Substitutions in a nanobody against a Pseudolysinimonas TfoX protein

Target, a TfoX N-terminal domain-containing protein (possibly one domain of it): MTDAMSEFDKVVETLGPEVERRKMMGSPILMRDGKMVACLNGDLLAVKLGRNRPEHAEALKVPGAATWSPQPSRRGFTDWVGMPLAASGVWLDWVRTAIDLADEAALTAASKPAKPRTGKPGGGGGGGGI

Starting nanobody: QVQLVESGGSLVQPGGSLRLSCAASGRTDDTYAYGWFRQAPGKEREFVAAINVNIGLTNYADSAKGRFTLSRDNTKNTVYLQMNSLKPDDTAVYYCAAAYGSLRRGREKNVDYWGQGTQVTVSS

The predicted pose of the binder on its target:
């Protein structure tokens, strides 16, 4: 008999130090460098993919997948896709995708020029692409 | 270990098409992604395209979107890069890559195995 926590534990074990497991309001969550990338809500694994990303659209093709939000009132406008336990065979792949997108966003933010600030010596960052 | 052998690089005219192949052999069971990078003379090697092995998810550099298509033949452990509407700016050595983690723009450090490269030249 397969249960959601057992399948989630397998994903977490495989990822090892790539994520930090925590809890939020009773639900297990996965963090990547301070950003939540996955949440196990009951038997549904939700992954953060970005609502305008092609990865998000592809994830919705997984049987039983649907948009999801930590805030139920926003489930139609969310960066998140929830995937049922029946699709646990692809949970690892989609969590890794969420990690990649989180890392990509972090790299893009880090490459933006720093705004000048009065009294802060040596400030500023470089612009540039990834 | 994994060995990657590219083929299909050639001289083509602008607007032409070319299909690159990359055959993977060895211990490929744990490979998460295959992809293509390219290096033009005097430039750093750059990401072109990658495919996730299990779910078939592809991603492309902006320069490749709409012109290049990455696919994989699971039965032969071979990935293909179909390149259409080729431009002189596409001239480069194209390298097949395999990784135990994801391959995306900015993720060259994730590459675990490189092929030897195949030359693509787009010239009048």
């Amino acid at each position: 008999m397969t249960d959601a926590m057992s399948e989630f534990d397998k994903v977490v074990e495989t990822l090892g130090p790539e994520v930090e497991r925590r809890k939020m309001m009773g639900s297990p969550i996965l963090m990547r460098d301070g950003k939540m990338v996955a949440c196990l809500n009951g038997d549904l694994l939700a992954v953060k993919l970005g609502r305008n990303r092609p990865e998000h659209a592809e994830a919705l093709k997984v049987p039983g997948a649907a948009t999801w939000s930590p805030q139920p009132s926003r489930r139609g406008f969310t960066d998140w896709v929830g995937m049922p336990l029946a699709a646990s065979g692809v949970w690892l792949d989609w969590v890794r995708t969420a990690i990649d997108l989180a890392d990509e966003a972090a790299l893009t933010a880090a490459s933006k020029p720093a705004k000048p600030r009065t009294g802060k010596p040596g400030g500023g960052g470089g612009g540039g692409g990834i | 270990q994994v060995q990657l052998v590219e083929s299909g690089g050639s001289l083509v005219q602008p607007g032409g098409s070319l299909r690159l192949s990359c055959a993977a052999s060895g211990r490929t069971d744990d490979t998460y992604a295959y992809g293509w990078f390219r290096q033009a003379p005097g430039k750093e090697r750059e990401f072109v395209a990658a495919i996730n092995v299990n779910i078939g998810l592809t991603n492309y550099a902006d320069s490749a979107k709409g012109r290049f298509t990455l696919s994989r033949d699971n039965t032969k452990n071979t990935v293909y890069l179909q390149m259409n509407s080729l431009k002189p700016d596409d001239t480069a050595v194209y390298y097949c890559a395999a990784a135990y983690g994801s391959l995306r723009r900015g993720r060259e450090k994730n590459v675990d195995y490189w092929g030897q490269g195949t030359q693509v030249t787009v010239s009048s």

The site is mostly helical and acidic. Target E55, E58, D93, D100, D103 and E104 lie among nonpolar V90 and W94, polar T97 and basic R96, with R53 in a loop and R32 on a strand. The starting nanobody reaches it with Y32 in CDR1, N54, I55 and L57 in CDR2, and S102, R104 and R107 in CDR3. Numbering is sequential along each chain and follows no antibody scheme.

All structures and binding effects here are computed, and none is measured. Each candidate carries several nanobody substitutions and is compared with the template, the best design so far.

Candidate 1. L57I in CDR2, with S102R, R104A and R107K in CDR3, scores far below the template. No reliable pose emerges, so only the old contacts can guide an explanation. Nanobody S102 hydrogen-bonds to target D100, R104 forms a salt bridge with target E55, and R107 pairs with target D100 and D103. Alanine cannot make such a bridge, and lysine keeps the charge but lacks arginine's broad hydrogen-bonding head.

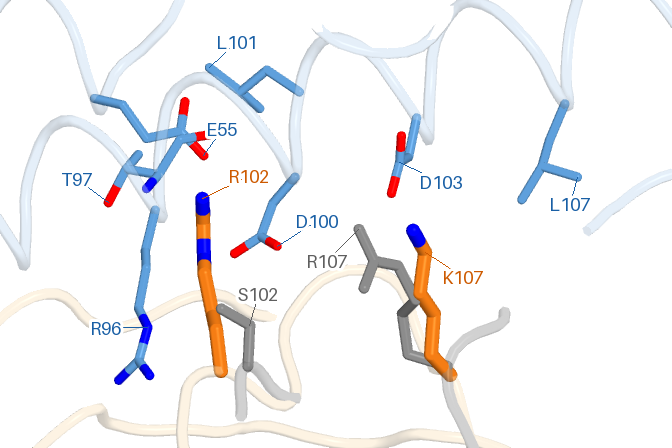
R107K and S102R near target D100 and D103, with old side chains in gray, new ones in orange and target residues in blue. These views use one predicted model apiece and draw its polar contacts as dashes; only those that persist from model to model count as bonds in the text.

Candidate 2. Y32R in CDR1, with N52L and L57T in CDR2, underperforms heavily in silico, and its placement is uncertain. In the template, Y32 lies against target R96, N52 grazes target D93, and L57 rests on target E55, E58 and W94. Plausible costs are arginine facing arginine, leucine beside a carboxylate, and less nonpolar cover for the tryptophan.

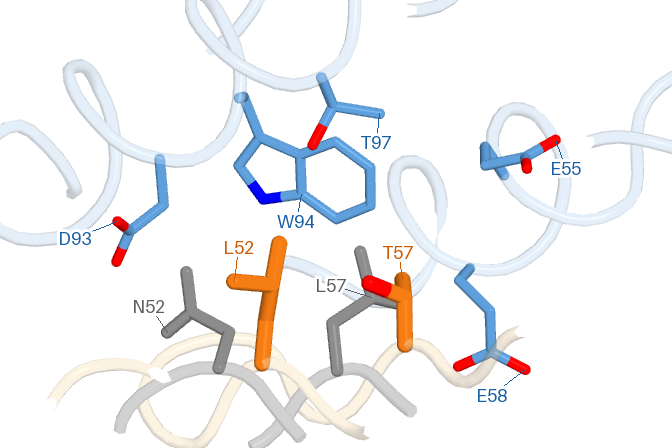
L57T and N52L with target E55, E58, D93 and W94.

Candidate 3. N52R, I55T and R104N together make a much poorer predicted binder, with no dependable pose. Template I55 sits on target V90, D93 and W94, a partly hydrophobic patch that threonine should suit less well. Asparagine at 104 gives up the charge that pairs with target E55. An arginine near target D93 looks complementary but does not rescue the set.

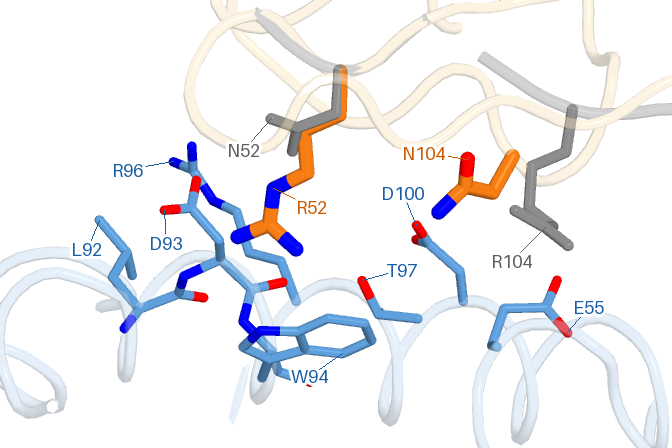
R104N and N52R with target E55, D93, R96 and D100.

Candidate 4. The set Y32T, I55R, L57T and R105Y is predicted to be very harmful. The model cannot place it with confidence. Both aliphatic CDR2 residues on target W94 become polar or charged, which may be the main cost. The contacts of Y32 with target R96 and, marginally, R105 with target E104 are also at stake.

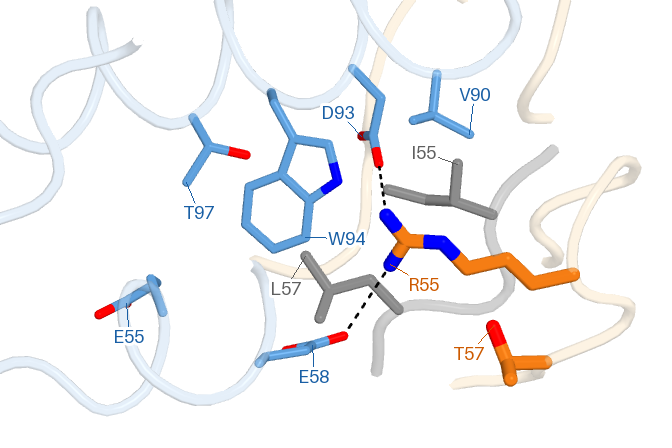
I55R and L57T with target E55, E58, V90 and W94.

Candidate 5. With N54G, I55T, L57F and R104S, the nanobody scores far below the template and has no settled pose. Glycine removes the amide that hydrogen-bonds to target D93, and serine cannot replace the salt bridge to target E55. The side chains over target W94 also change shape, so the blame cannot be divided.

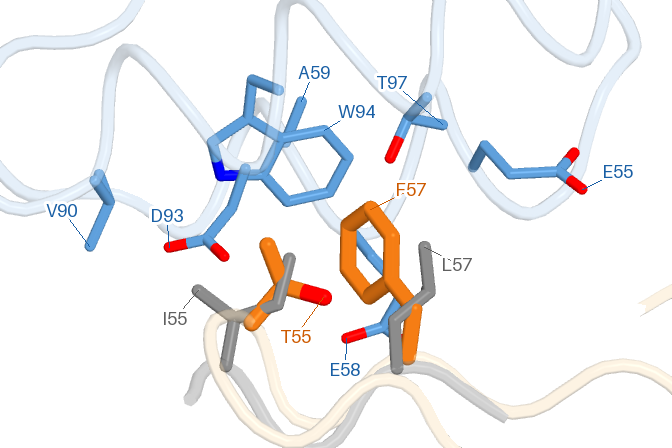
L57F and I55T with target E58, V90, D93 and W94.

Candidate 6. Y32F, N52R and I55K underperform by a wide margin in silico, leaving the binding mode unresolved. Phenylalanine keeps the ring that meets target R96, so suspicion falls more on CDR2. There, long cations replace a small amide by target D93 and an isoleucine on target V90 and W94.

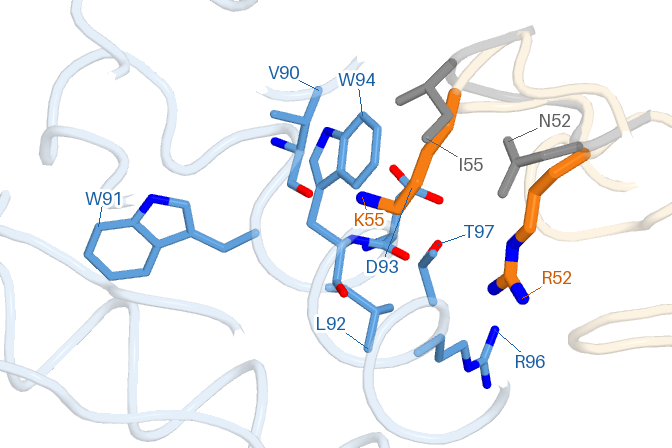
I55K and N52R with target V90, D93, W94 and R96.

Candidate 7. N54I, I55E and S102K give a far poorer predicted binder, again without a trustworthy pose. Isoleucine cannot reproduce the N54 hydrogen bond to target D93, and glutamate at 55 would bring a like charge beside that aspartate. Lysine could in principle pair with target D100 but is much longer than the serine it replaces.

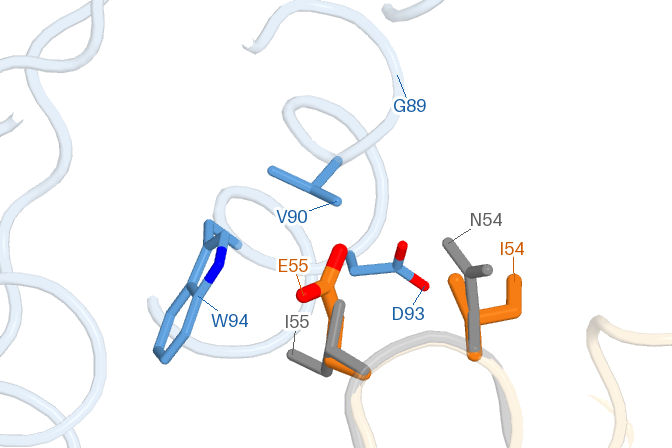
I55E and N54I with target G89, V90, D93 and W94.

Candidate 8. T31V in CDR1, G56N in CDR2, and Y100D and E108I in CDR3 score below the template. Nanobody N56 gains a faint contact with target E58, while position 100 loses its faint contact with target R96. Positions 31 and 108 stay clear of the target. These small shifts do not explain the decline.

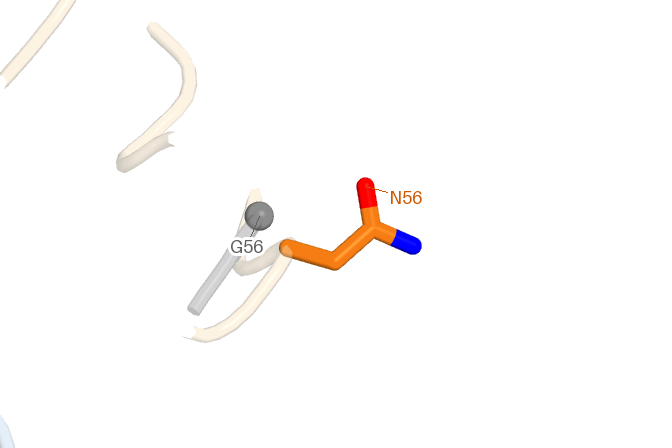
G56N, with no target residue close enough to be drawn.

Candidate 9. L57P, R105P and R107N are predicted to do great harm, and no credible pose results. Asparagine cannot keep the R107 salt bridges to target D100 and D103. The prolines replace the leucine on target W94 and the arginine near target E104, and may also distort both loops.

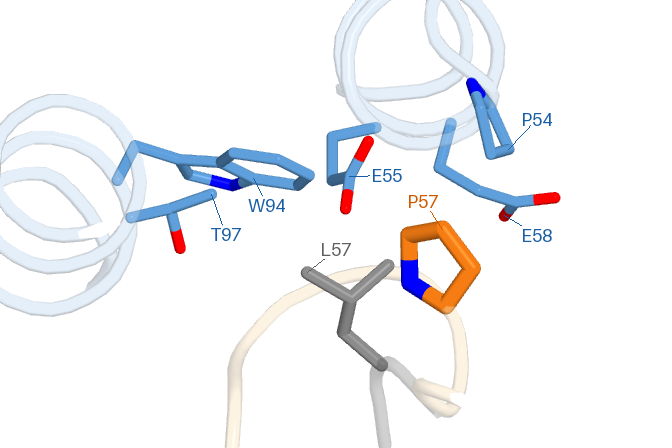
L57P with target E55, E58, W94 and T97.

Candidate 10. The combination of I55L, S102H and R104Y scores far below the template, with its position on the target in doubt. Leucine preserves the nonpolar character at 55, though not the shape. In CDR3, rings replace the small hydroxyl at target D100 and the cation at target E55, which probably fits this acidic surface badly.

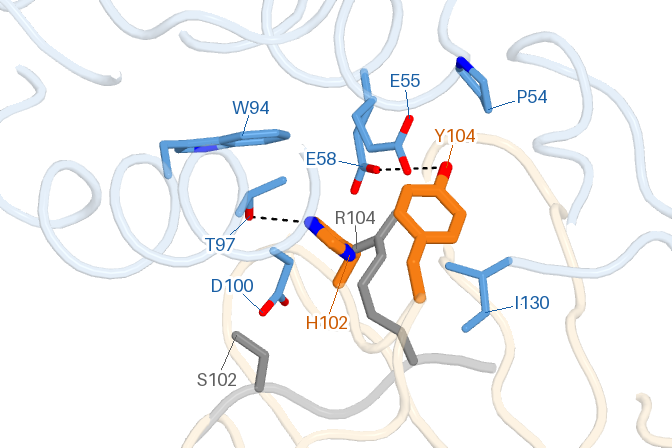
R104Y and S102H with target E55, T97 and D100.

Candidate 11. I55V, L57D, S102K and R107S underperform severely in silico and yield no convincing pose. Aspartate at 57 would face target E55 and E58, where repulsion is likely, and valine offers target V90 and W94 less surface. The new lysine does not make up for a set that also removes the R107 salt bridges.

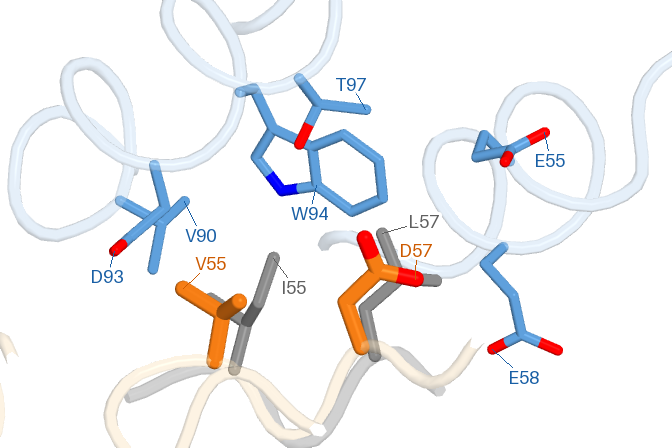
I55V and L57D with target E55, E58, V90 and W94.

Candidate 12. L57F, S102P and G106S make a much poorer predicted binder whose pose is indeterminate. Phenylalanine may be too bulky for the leucine's place by target W94, and proline has no hydroxyl for target D100. Nanobody G106 has no steady target contact, but its flexibility may matter to CDR3.

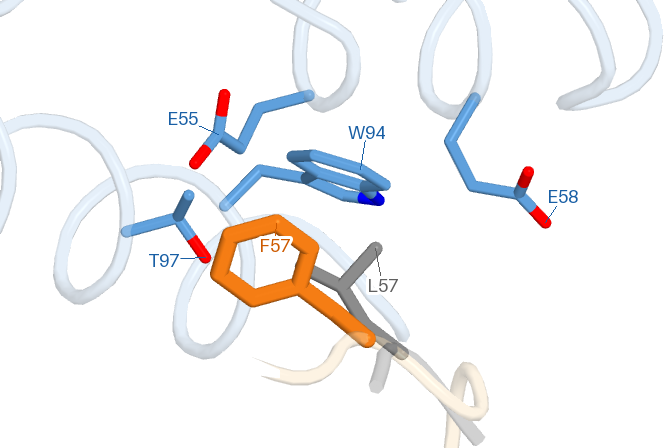
L57F with target E55, E58, W94 and T97.

Candidate 13. Y32W, R105E and G106D are predicted to be strongly harmful. No firm pose is found. Tryptophan enlarges the ring at target R96, and CDR3 trades a positive charge near target E104 for adjacent negative ones. Repulsion from the acidic helix is a reasonable inference.

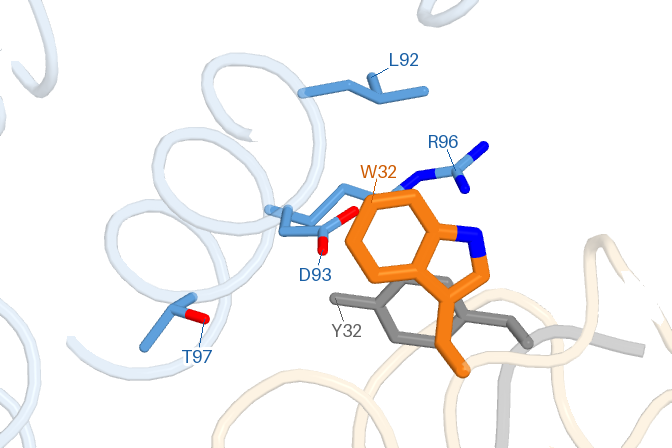
Y32W with target L92, D93, R96 and T97.

Candidate 14. T31V, N52Q and the CDR3 substitution D112A outperform the template in silico. Nanobody Q52 brushes target D93 just as N52 does, and positions 31 and 112 make no steady contact before or after, so the contacts leave the gain unexplained. Removing a negative charge might help against an acidic site. T31V also appears in candidate 8, and neither result isolates it. All three substitutions carry into the new template.

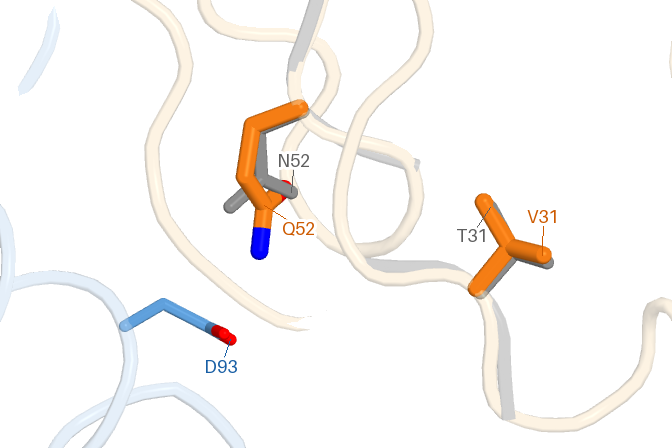
N52Q and T31V with target D93.

Candidate 15. Q52N, N54R and S102Y score below the new template. Nanobody R54 swaps the hydrogen bond to target D93 for a salt bridge, while N52 loses touch with that residue. Y102 leans on target T97 and gives up the hydrogen bond to target D100. Nanobody R104 trades packing on target D100 for a salt bridge, and R107 gains a hydrogen bond to its backbone, but L57 comes off target W94 and T97. The larger side chains may shift the interface, with the added salt bridges failing to repay the lost packing.

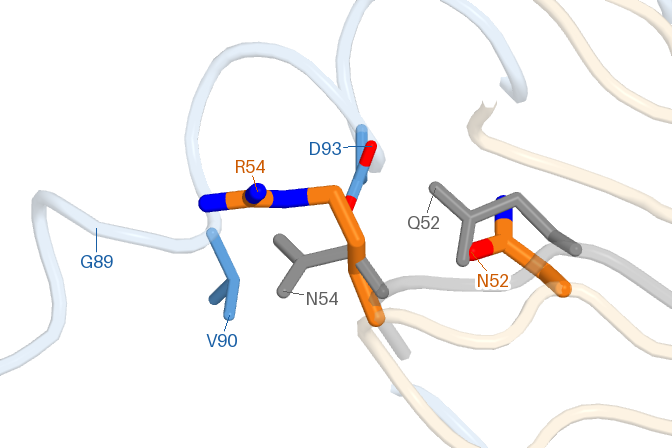
N54R and Q52N with target G89, V90 and D93.

Candidate 16. Y32A, Q52N, T58I and Y100N give a better predicted binder. Nanobody A32 no longer reaches target R96, which N100 now touches lightly, and I58 in CDR2, like the threonine before it, has no steady contact. The restored N52 hydrogen-bonds to target D93, and N54 adds a hydrogen bond to the backbone of target G89. R107 gains packing on target D100 and D103, while L57 loses target T97. Removing the tyrosines may let the loops seat better, though no single substitution can be credited. This becomes the template, keeping V31 and A112.

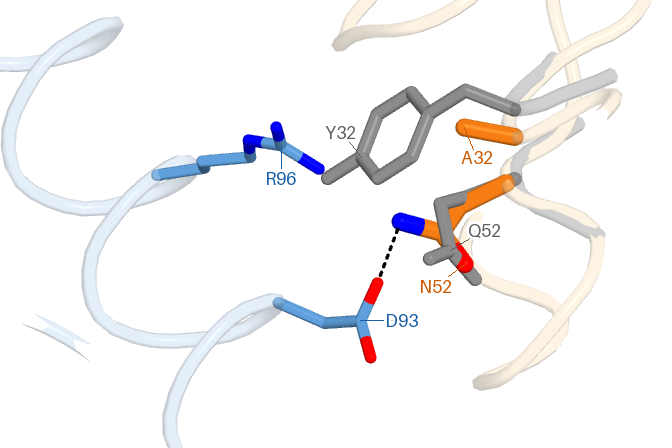
Q52N and Y32A with target D93 and R96.

Candidate 17. A32Y, N100L, G101R and R105G underperform drastically in silico, with no reliable pose. In the template, A32 is clear of the target, N100 and G101 skim target R96, and R105 skims target E104 and T108. Arginine at 101 could crowd and repel target R96, while glycine at 105 removes a cation from the acidic surface.

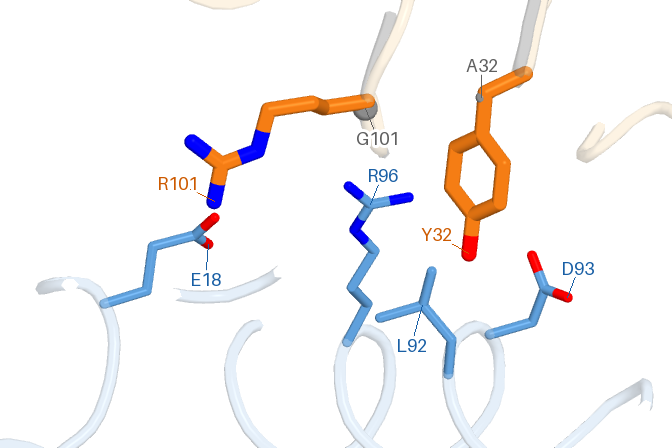
G101R and A32Y with target L92, D93 and R96.

Candidate 16 is the best design overall. It scores far above the start and has a confidently predicted interface. Its net substitutions are T31V, Y32A, T58I, Y100N and D112A.

Final nanobody: QVQLVESGGSLVQPGGSLRLSCAASGRTDDVAAYGWFRQAPGKEREFVAAINVNIGLINYADSAKGRFTLSRDNTKNTVYLQMNSLKPDDTAVYYCAAANGSLRRGREKNVAYWGQGTQVTVSS

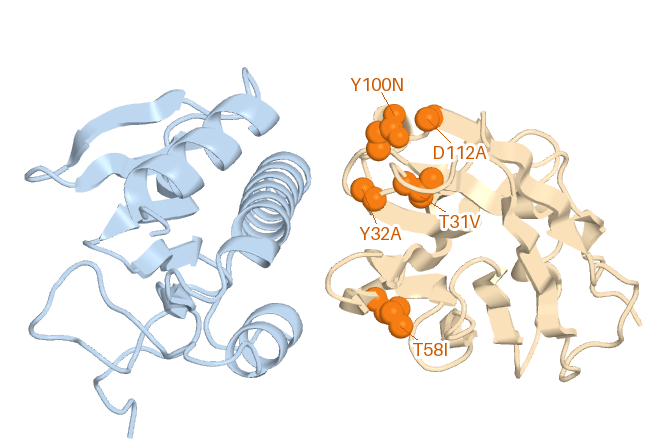
The final complex, with the target in pale blue, the nanobody in pale orange and side chains that differ from the start as orange spheres.

For this target, the predictions favor small amides at nanobody 52 and 54 to hydrogen-bond with target D93, with N54 also reaching the G89 backbone. They favor aliphatic I55 and L57 over target V90, W94, E55 and E58. In CDR3 they favor a small hydroxyl at 102 for target D100, R104 for target E55 and E104, and R107 for target D100 and D103, even though these arginines lie near target R53 and R32, respectively. An aromatic ring at nanobody 32 or 100 appears dispensable.

The predictions disfavor sets that put charged or polar residues at 55 or 57, enlarge 102, remove the CDR3 arginines, or add acids or prolines to the contacting loops. Because substitutions always come in groups, these preferences remain inferences. The predicted gains come from changes around the edge of the interface that leave its central side chains in place.